# Side-chain swaps in a minibinder for an Enterococcus PTS EIIB protein

The target is a PTS EIIB type-3 domain-containing protein from Enterococcus.

Target sequence: MSTAVVVYQSTPMIGTSKFPSGNILGMFKQKKLVSQLNQALEKKGSNWLAVLDDSIADIDLIAQRADAIICVPGLQKQFDFKDYPKEKVFYFDSLSYHELVLDKVIDFLELIKKRKG

Starting binder sequence: SYAVIDQLKEFADLIEDPEARRRMSAYLDRLDNAGNVSKAEYVTAISILIAQFKDEGEPEKVKALQNLMQFVLNN

This is the structural model for those sequences.
Amino acid sequence: MSTAVVVYQSTPMIGTSKFPSGNILGMFKQKKLVSQLNQALEKKGSNWLAVLDDSIADIDLIAQRADAIICVPGLQKQFDFKDYPKEKVFYFDSLSYHELVLDKVIDFLELIKKRKG
Amino acid sequence: SYAVIDQLKEFADLIEDPEARRRMSAYLDRLDNAGNVSKAEYVTAISILIAQFKDEGEPEKVKALQNLMQFVLNN
């Protein structure tokens, strides 16, 4: 069983004070992504399980469990991965994330497994 | 006289990544052609562009889009 950790937090600056607090659509998007990704992985018979980060973006804790990291849009220049292998990090483009287009992230996860062989 | 949808199309043309630019322009064209673009659809499109420009390291465009978001949310 390989674990892909979905990271959706790096700084509090943009998602907090200027937009409606408790935007339920934003909260459900991450959960819906993980649910749909796990459904697609299961249908392919994949040995990957996606989980949401619950460490408040603590890379040291994430790296302990993550065989891959999946970043939501907007984090590419705002998250410090330290020594985590760059080839194990997937960055969602913004439109694909919004539309929950999973083809590229699934291909990415399968490519990692083949290379580790 | 300067509709929000037209402003969003101008921002989409400024996306550096050619594939992202093409897809975002097509997305906005679909919204415009469907007619009656809702406040929620505007908020979504602005959010998509903000995240895109954050990834491209364009803080001035992010700030401009945040101001546009404020306008849409208040009207």

All structures and binding effects described here were computed, not measured.

Step 1. The binder received threonine in place of Arg23 and tryptophan in place of Met24 (helix 2), leucine in place of Ala51 (helix 3), and tryptophan in place of Met69 (helix 4). The starting design had no reliable placement on the target, so the old residues had no identifiable partners. The predicted effect was negative. The variant could not be placed either, leaving no contacts to explain the result.

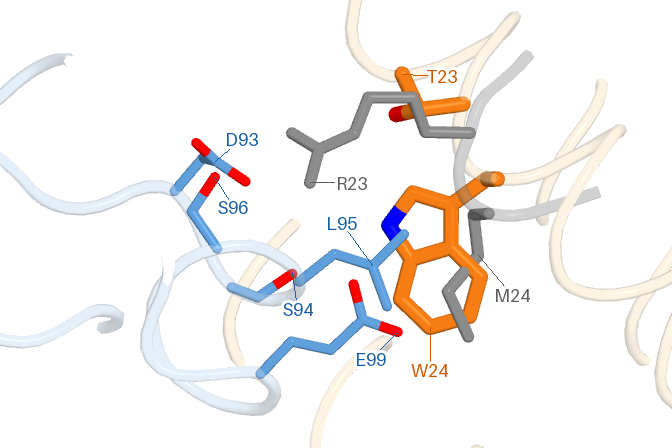
Thr23 and Trp24 in place of binder Arg23 and Met24, with target Asp93, Leu95 and Glu99; old side chains are gray, new ones orange and target residues blue. These views use one predicted model apiece and draw its polar contacts as dashes; only those that persist from model to model count as bonds in the text.

Step 2. Tyrosine was tried in place of Asp55, in helix 3 of the starting binder, where contacts were likewise unknown. The calculation disfavored the swap. An acid had given way to a bulky ring, but with the binding position still uncertain, no structural cause could be assigned.

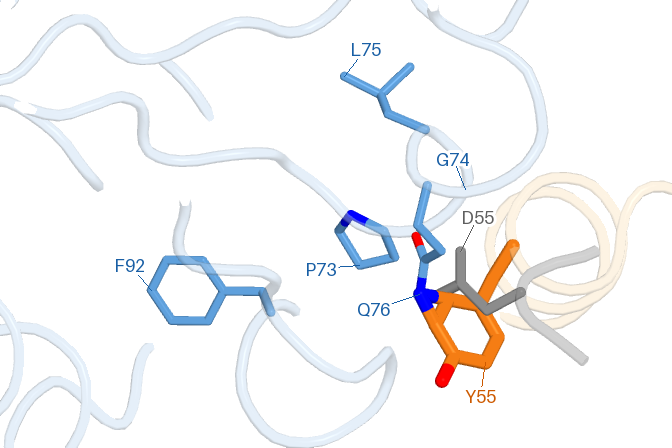
Tyrosine in place of binder Asp55, with target Gly74, Leu75 and Gln76.

Step 3. Leucine in place of Ala51, which had no defined partner, was tested alone on the starting binder. The modelled interface improved, and this became the best design so far. The binder now adopted a well-defined position, with Leu51 against target Pro73. The larger nonpolar side chain probably reached a surface that alanine could not. In step 1, the accompanying swaps had evidently outweighed this benefit.

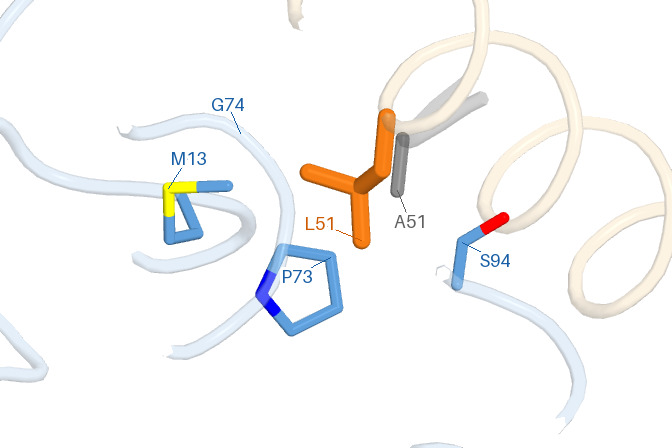
Leucine in place of binder Ala51, with target Pro73, Gly74 and Ser94.

Step 4. Tyrosine went in place of binder Lys54, a helix 3 residue that grazed target Gly74 and Lys77. Predicted affinity was essentially unchanged, and lysine stayed. Tyr54 rested against target Gly74 and Gln78 and hydrogen-bonded to the latter, so added contacts did not by themselves ensure a gain.

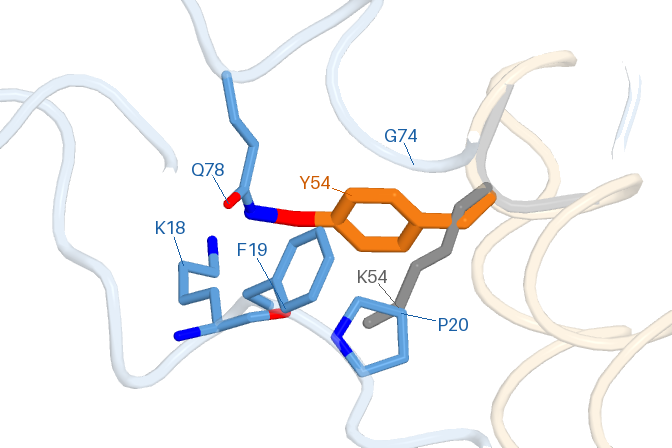
Tyrosine in place of binder Lys54, with target Phe19, Gly74 and Gln78.

Step 5. Glycine was put in place of binder Tyr27, whose ring extended from helix 2 onto target Leu95. A large predicted loss followed, and the binder no longer had a clear position. Glycine removed the nonpolar contact and, being very flexible, may also have weakened the helix.

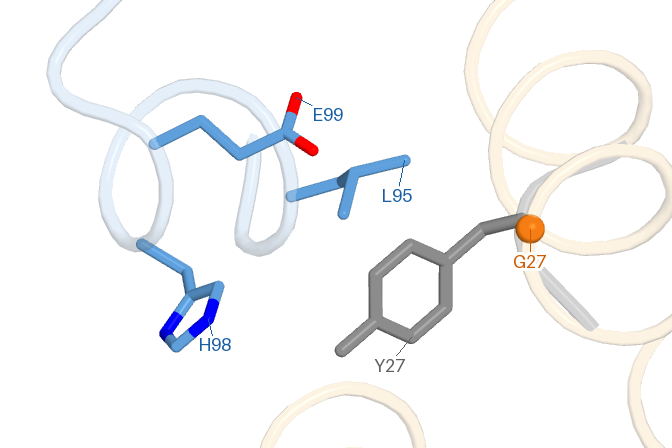
Glycine in place of binder Tyr27, with target Leu95, His98 and Glu99.

Step 6. The binder took leucine in place of Tyr27, histidine in place of Ala40, leucine in place of Ile48 and glutamate in place of Lys54. Tyr27 and Ile48 both lay against target Leu95; Ile48 also met target His98 and Ser94, with a backbone hydrogen bond to the serine. Lys54 brushed target Gly74 and Lys77, while Ala40 had no regular partner. The modelled interface deteriorated sharply, and the placement became unreliable. Reshaping both residues over target Leu95 was a plausible cause, although no swap was isolated.

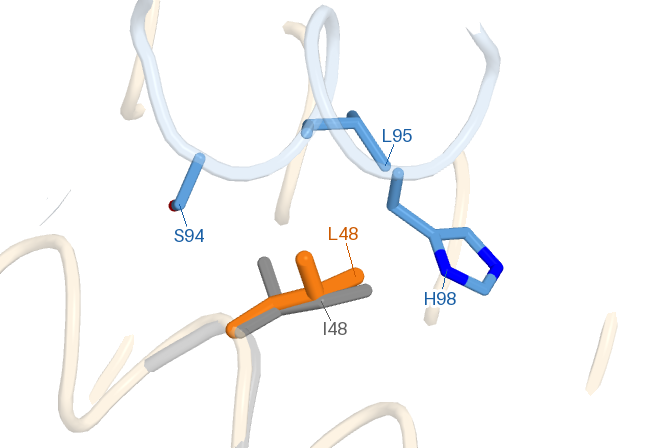
Leucine in place of binder Ile48, with target Ser94, Leu95 and His98.

Step 7. The binder's swaps were leucine in place of Glu19, tyrosine in place of Arg23, asparagine in place of Ser47 and glutamine in place of Leu51. Arg23 had formed salt bridges with target Asp93 and Glu99, hydrogen-bonded to Ser96 and leaned on Leu95. On the target, Glu19 had just reached Lys104 and Leu51 had covered Pro73; Ser47 had no lasting contact. Predicted affinity decreased greatly, and no dependable complex remained. Losing the arginine's charge, making position 51 polar, or both could have been responsible.

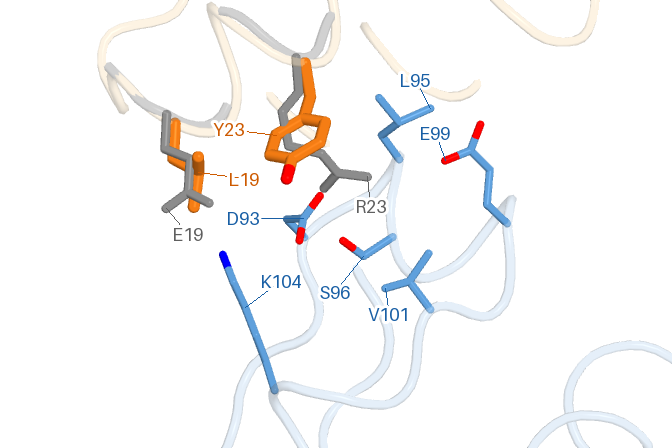
Tyr23 and Leu19 in place of binder Arg23 and Glu19, with target Asp93, Glu99 and Lys104.

Step 8. Valine was introduced in place of binder Ser47, which made no consistent contact from helix 3. The predicted effect was neutral, and serine was retained. Valine found no steady partner either, which probably explained the indifference.

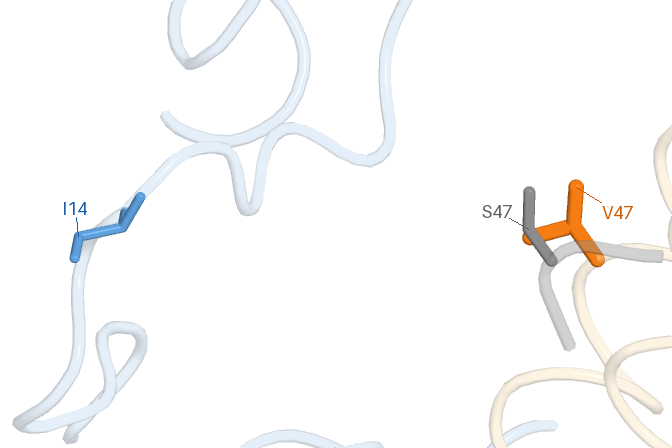
Valine in place of binder Ser47, with target Ile14.

Step 9. The binder was given aspartate in place of Glu19, histidine in place of Arg30, methionine in place of Val43 and glutamine in place of Leu51. Arg30, in helix 2, had a salt bridge to target Glu99. Glu19 skimmed target Lys104, Leu51 sat on target Pro73, and Val43 had no stable contact. The calculation strongly disfavored the set and could not position the binder reliably. An ion pair and a nonpolar contact had been altered together, so their shares in the loss were unclear.

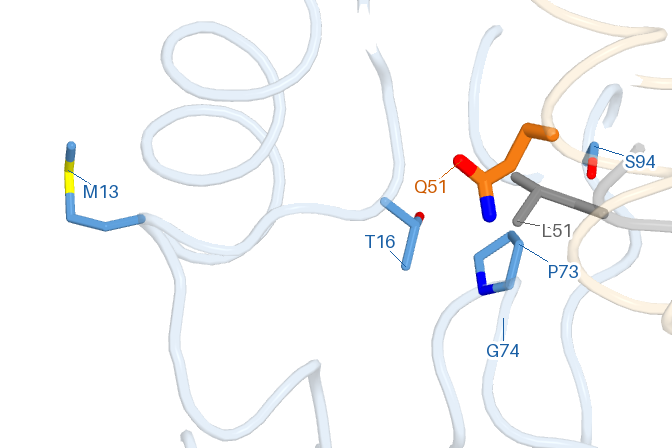
Glutamine in place of binder Leu51, with target Met13, Pro73 and Ser94.

Step 10. Phenylalanine was tested in place of binder Arg30, the partner of target Glu99. The predicted effect was strongly negative, with no well-defined complex. An uncharged ring could not form the salt bridge, suggesting that this ion pair helped hold helix 2 on the target.

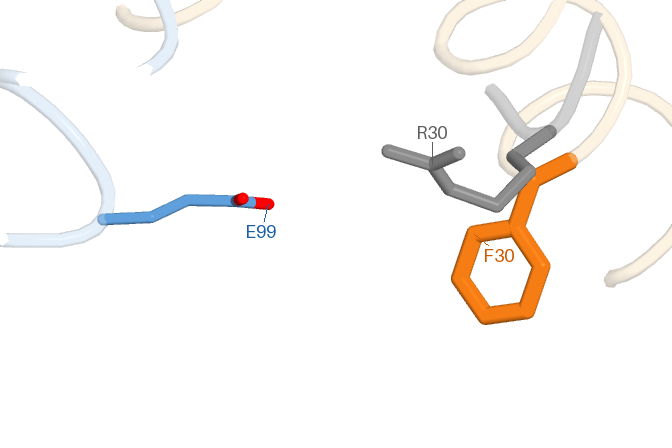
Phenylalanine in place of binder Arg30, with target Glu99.

Step 11. Methionine stood in place of binder Leu51, which rested on target Pro73. Predicted affinity decreased steeply, and the binder's position became uncertain. Since both residues are nonpolar and similar in size, the site seemed to depend on leucine's branched, less flexible shape.

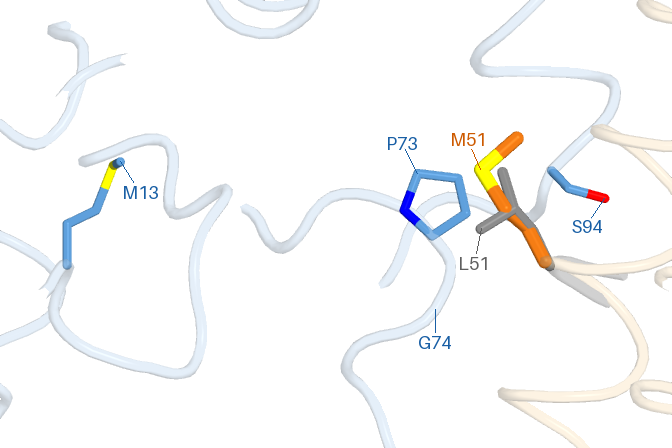
Methionine in place of binder Leu51, with target Met13, Pro73 and Ser94.

Step 12. Histidine in place of binder Arg30, which paired with target Glu99, was examined alone. The result was a large predicted loss, without a trustworthy placement. Histidine is shorter than arginine and mostly uncharged at neutral pH. Together with step 10, this pointed to a need for positive charge and reach, and the swap could have sufficed for the loss in step 9.

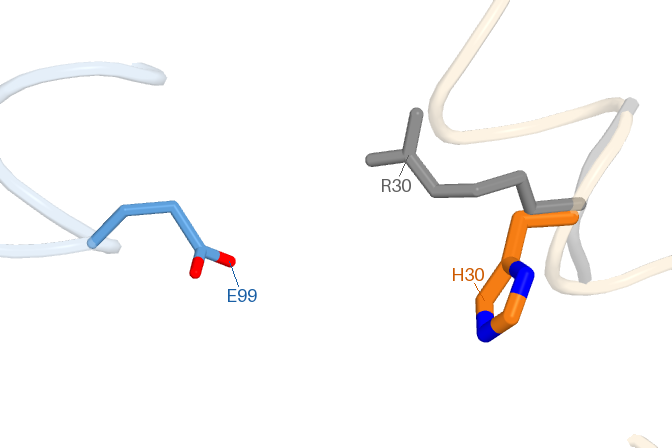
Histidine in place of binder Arg30, with target Glu99.

Step 13. Binder helix 3 received glutamate in place of Ala40, which had no regular contact, and isoleucine in place of Lys54, which lightly touched target Gly74 and Lys77. The calculation favored the pair, and both were carried forward. Ile54 settled against target Gly74, while Glu40 had no steady partner. Closer packing or removal of a positive charge near target Lys77 may have helped. However, Tyr54 had offered both without benefit, and a contribution from Glu40 could not be excluded.

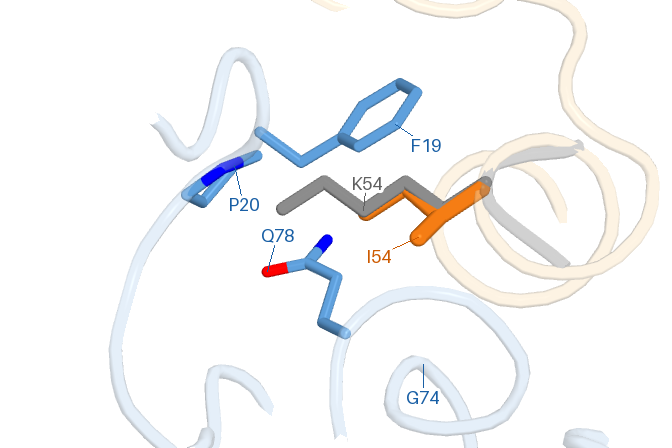
Isoleucine in place of binder Lys54, with target Phe19, Gly74 and Gln78.

Step 14. Leucine went in place of binder Ala20, a helix 2 residue with no persistent target contact. Predicted affinity increased, and the swap joined the best design so far. Leu20 lay against target Asp93, and binder Met24 gained contact with target Leu95. The larger side chain probably filled spare room and helped seat the helix.

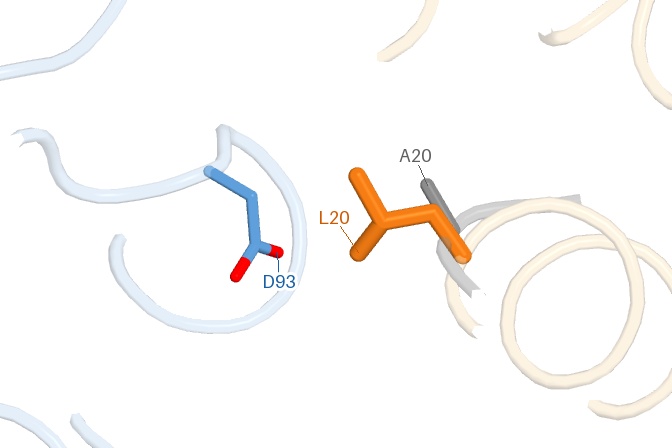
Leucine in place of binder Ala20, with target Asp93.

Step 15. Phenylalanine was put in place of binder Asp55, which hydrogen-bonded to the backbone of the target loop at Gly74, Leu75 and Gln76 and nestled against Gly74 and Gln76. The modelled interface deteriorated severely, leaving no reliable placement. A carboxylate is well suited to accepting hydrogen bonds from a loop's backbone NH groups. Phenylalanine could not do so and was probably too bulky as well.

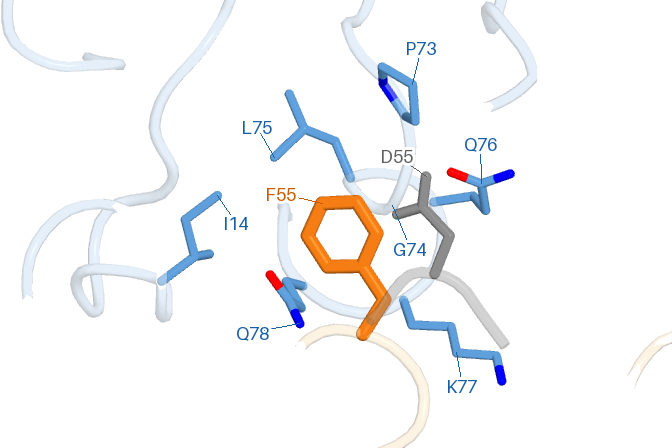
Phenylalanine in place of binder Asp55, with target Gly74, Leu75 and Gln76.

Step 16. The binder took phenylalanine in place of Tyr27, isoleucine in place of Arg30, tyrosine in place of Asp55 and methionine in place of Gln66. Their partners on the target had been Leu95 and His98 for Tyr27, Glu99 for Arg30, the Gly74 to Gln76 loop for Asp55, and, faintly, Pro20 for Gln66 in helix 4. The predicted loss was large, and the complex was no longer well defined. Removing Arg30 and Asp55, each sensitive on its own, was the likely cause; little could be learned about the other swaps.

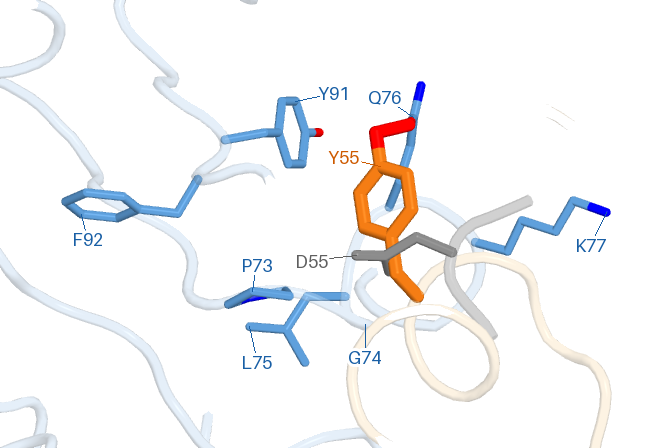
Tyrosine in place of binder Asp55, with target Gly74, Leu75 and Gln76.

Step 17. The binder received proline in place of Val37, glutamate in place of Ser47, methionine in place of Ile48 and lysine in place of Gln66. Val37, in a loop, had no steady contact; Ser47 by now touched target Ile24, and Gln66 grazed target Pro20. Ile48 met target Ser94, Leu95 and His98. The modelled interface improved, and the whole set was kept.

Met48 preserved those contacts and the backbone hydrogen bond to target Ser94, while also reaching target Ile24, which Glu47 touched too. Pro37 and Lys66 had no regular partners. Elsewhere, binder Thr44 gained target Ile24 and binder Ile54 gained target Gln78, although binder Met24 left target Leu95. Fuller coverage of target Ile24 was a reasonable explanation, but no single swap could be credited.

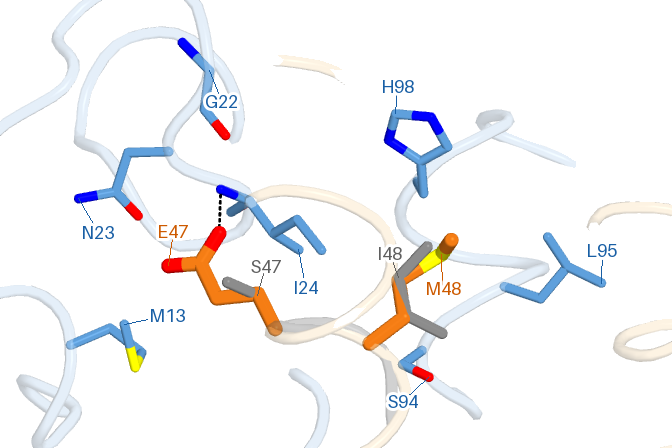
Met48 and Glu47 in place of binder Ile48 and Ser47, with target Ile24, Ser94, Leu95 and His98.

Step 18. The binder's swaps were isoleucine in place of Glu19, aspartate in place of Glu40, tyrosine in place of Glu47 and valine in place of Ile50. Glu19 now had a salt bridge to target Lys104, and Glu47 lay on target Ile24; the other two lacked consistent contacts. The predicted effect was strongly negative. The salt bridge vanished, Tyr47 met target Leu25 instead, and binder Thr44 and Met48 both lost target Ile24. Asp40 and Val50 found no steady partners. The missing ion pair and the disturbed packing may each have contributed.

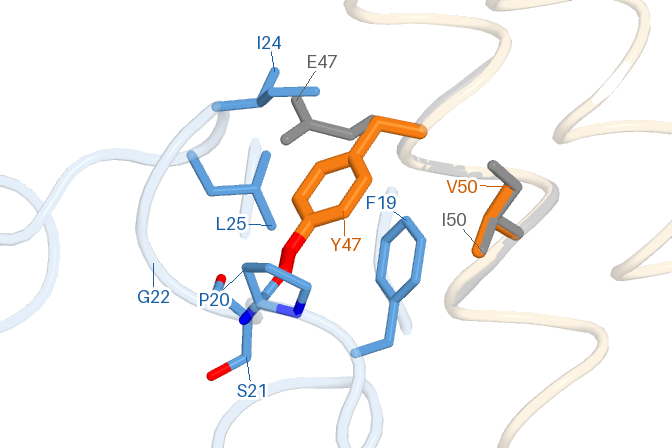
Tyr47 and Val50 in place of binder Glu47 and Ile50, with target Phe19, Ile24 and Leu25.

Step 19. Isoleucine was tried in place of binder Thr44, which contacted target Ile24 and His98 from helix 3. The calculation showed no clear preference, so threonine remained. Ile44 had the same partners, suggesting that either branched side chain served, with or without a hydroxyl.

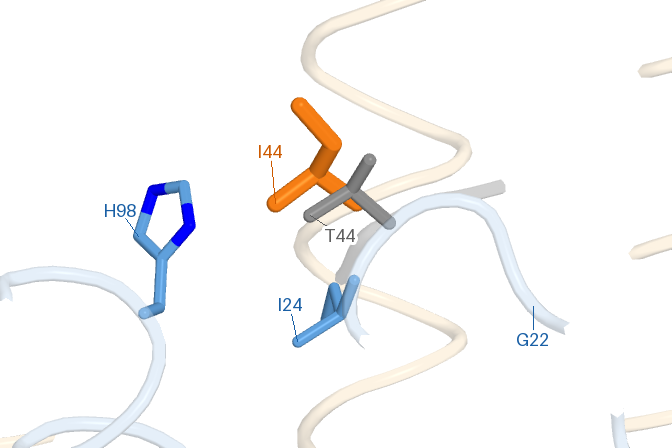
Isoleucine in place of binder Thr44, with target Gly22, Ile24 and His98.

The best design overall came from step 17 and carried Leu20, Pro37, Glu40, Glu47, Met48, Leu51, Ile54 and Lys66 as its new residues. It showed a large predicted gain over the start and had a confidently modelled interface.

Final binder sequence: SYAVIDQLKEFADLIEDPELRRRMSAYLDRLDNAGNPSKEEYVTAIEMLILQFIDEGEPEKVKALKNLMQFVLNN

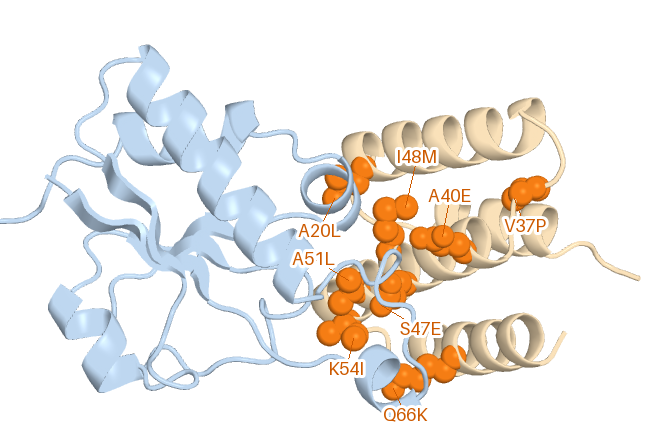
The final complex, with the target pale blue, the binder pale orange and side chains that differ from the start as orange spheres.

For this target, the predictions favored nonpolar packing flanked by specific polar contacts. On binder helix 3, they favored leucine at 51, which finally touched target Ile24, Leu25, Pro73 and Ser94, and aspartate at 55 for the backbone of target Gly74 to Gln76. Binder Thr44, Glu47 and Met48 covered target Ile24, with Met48 extending to Leu95 and His98. Binder Ile54 met target Gly74 and Gln78, and Leu73 in helix 4 met target Phe19, although neither was tested alone.

On binder helix 2, the predictions favored arginine at 30 for target Glu99, tyrosine at 27 over target Leu95, and leucine at 20 beside target Asp93. Support for pairing binder Arg23 with target Asp93, and binder Glu19 with target Lys104, was less direct, and Arg23 also lay near the like charge of that lysine. The clearest things to avoid, according to the calculations, were glycine at binder position 27, uncharged replacements at 30, aromatic rings at 55, and even the seemingly mild change to methionine at 51.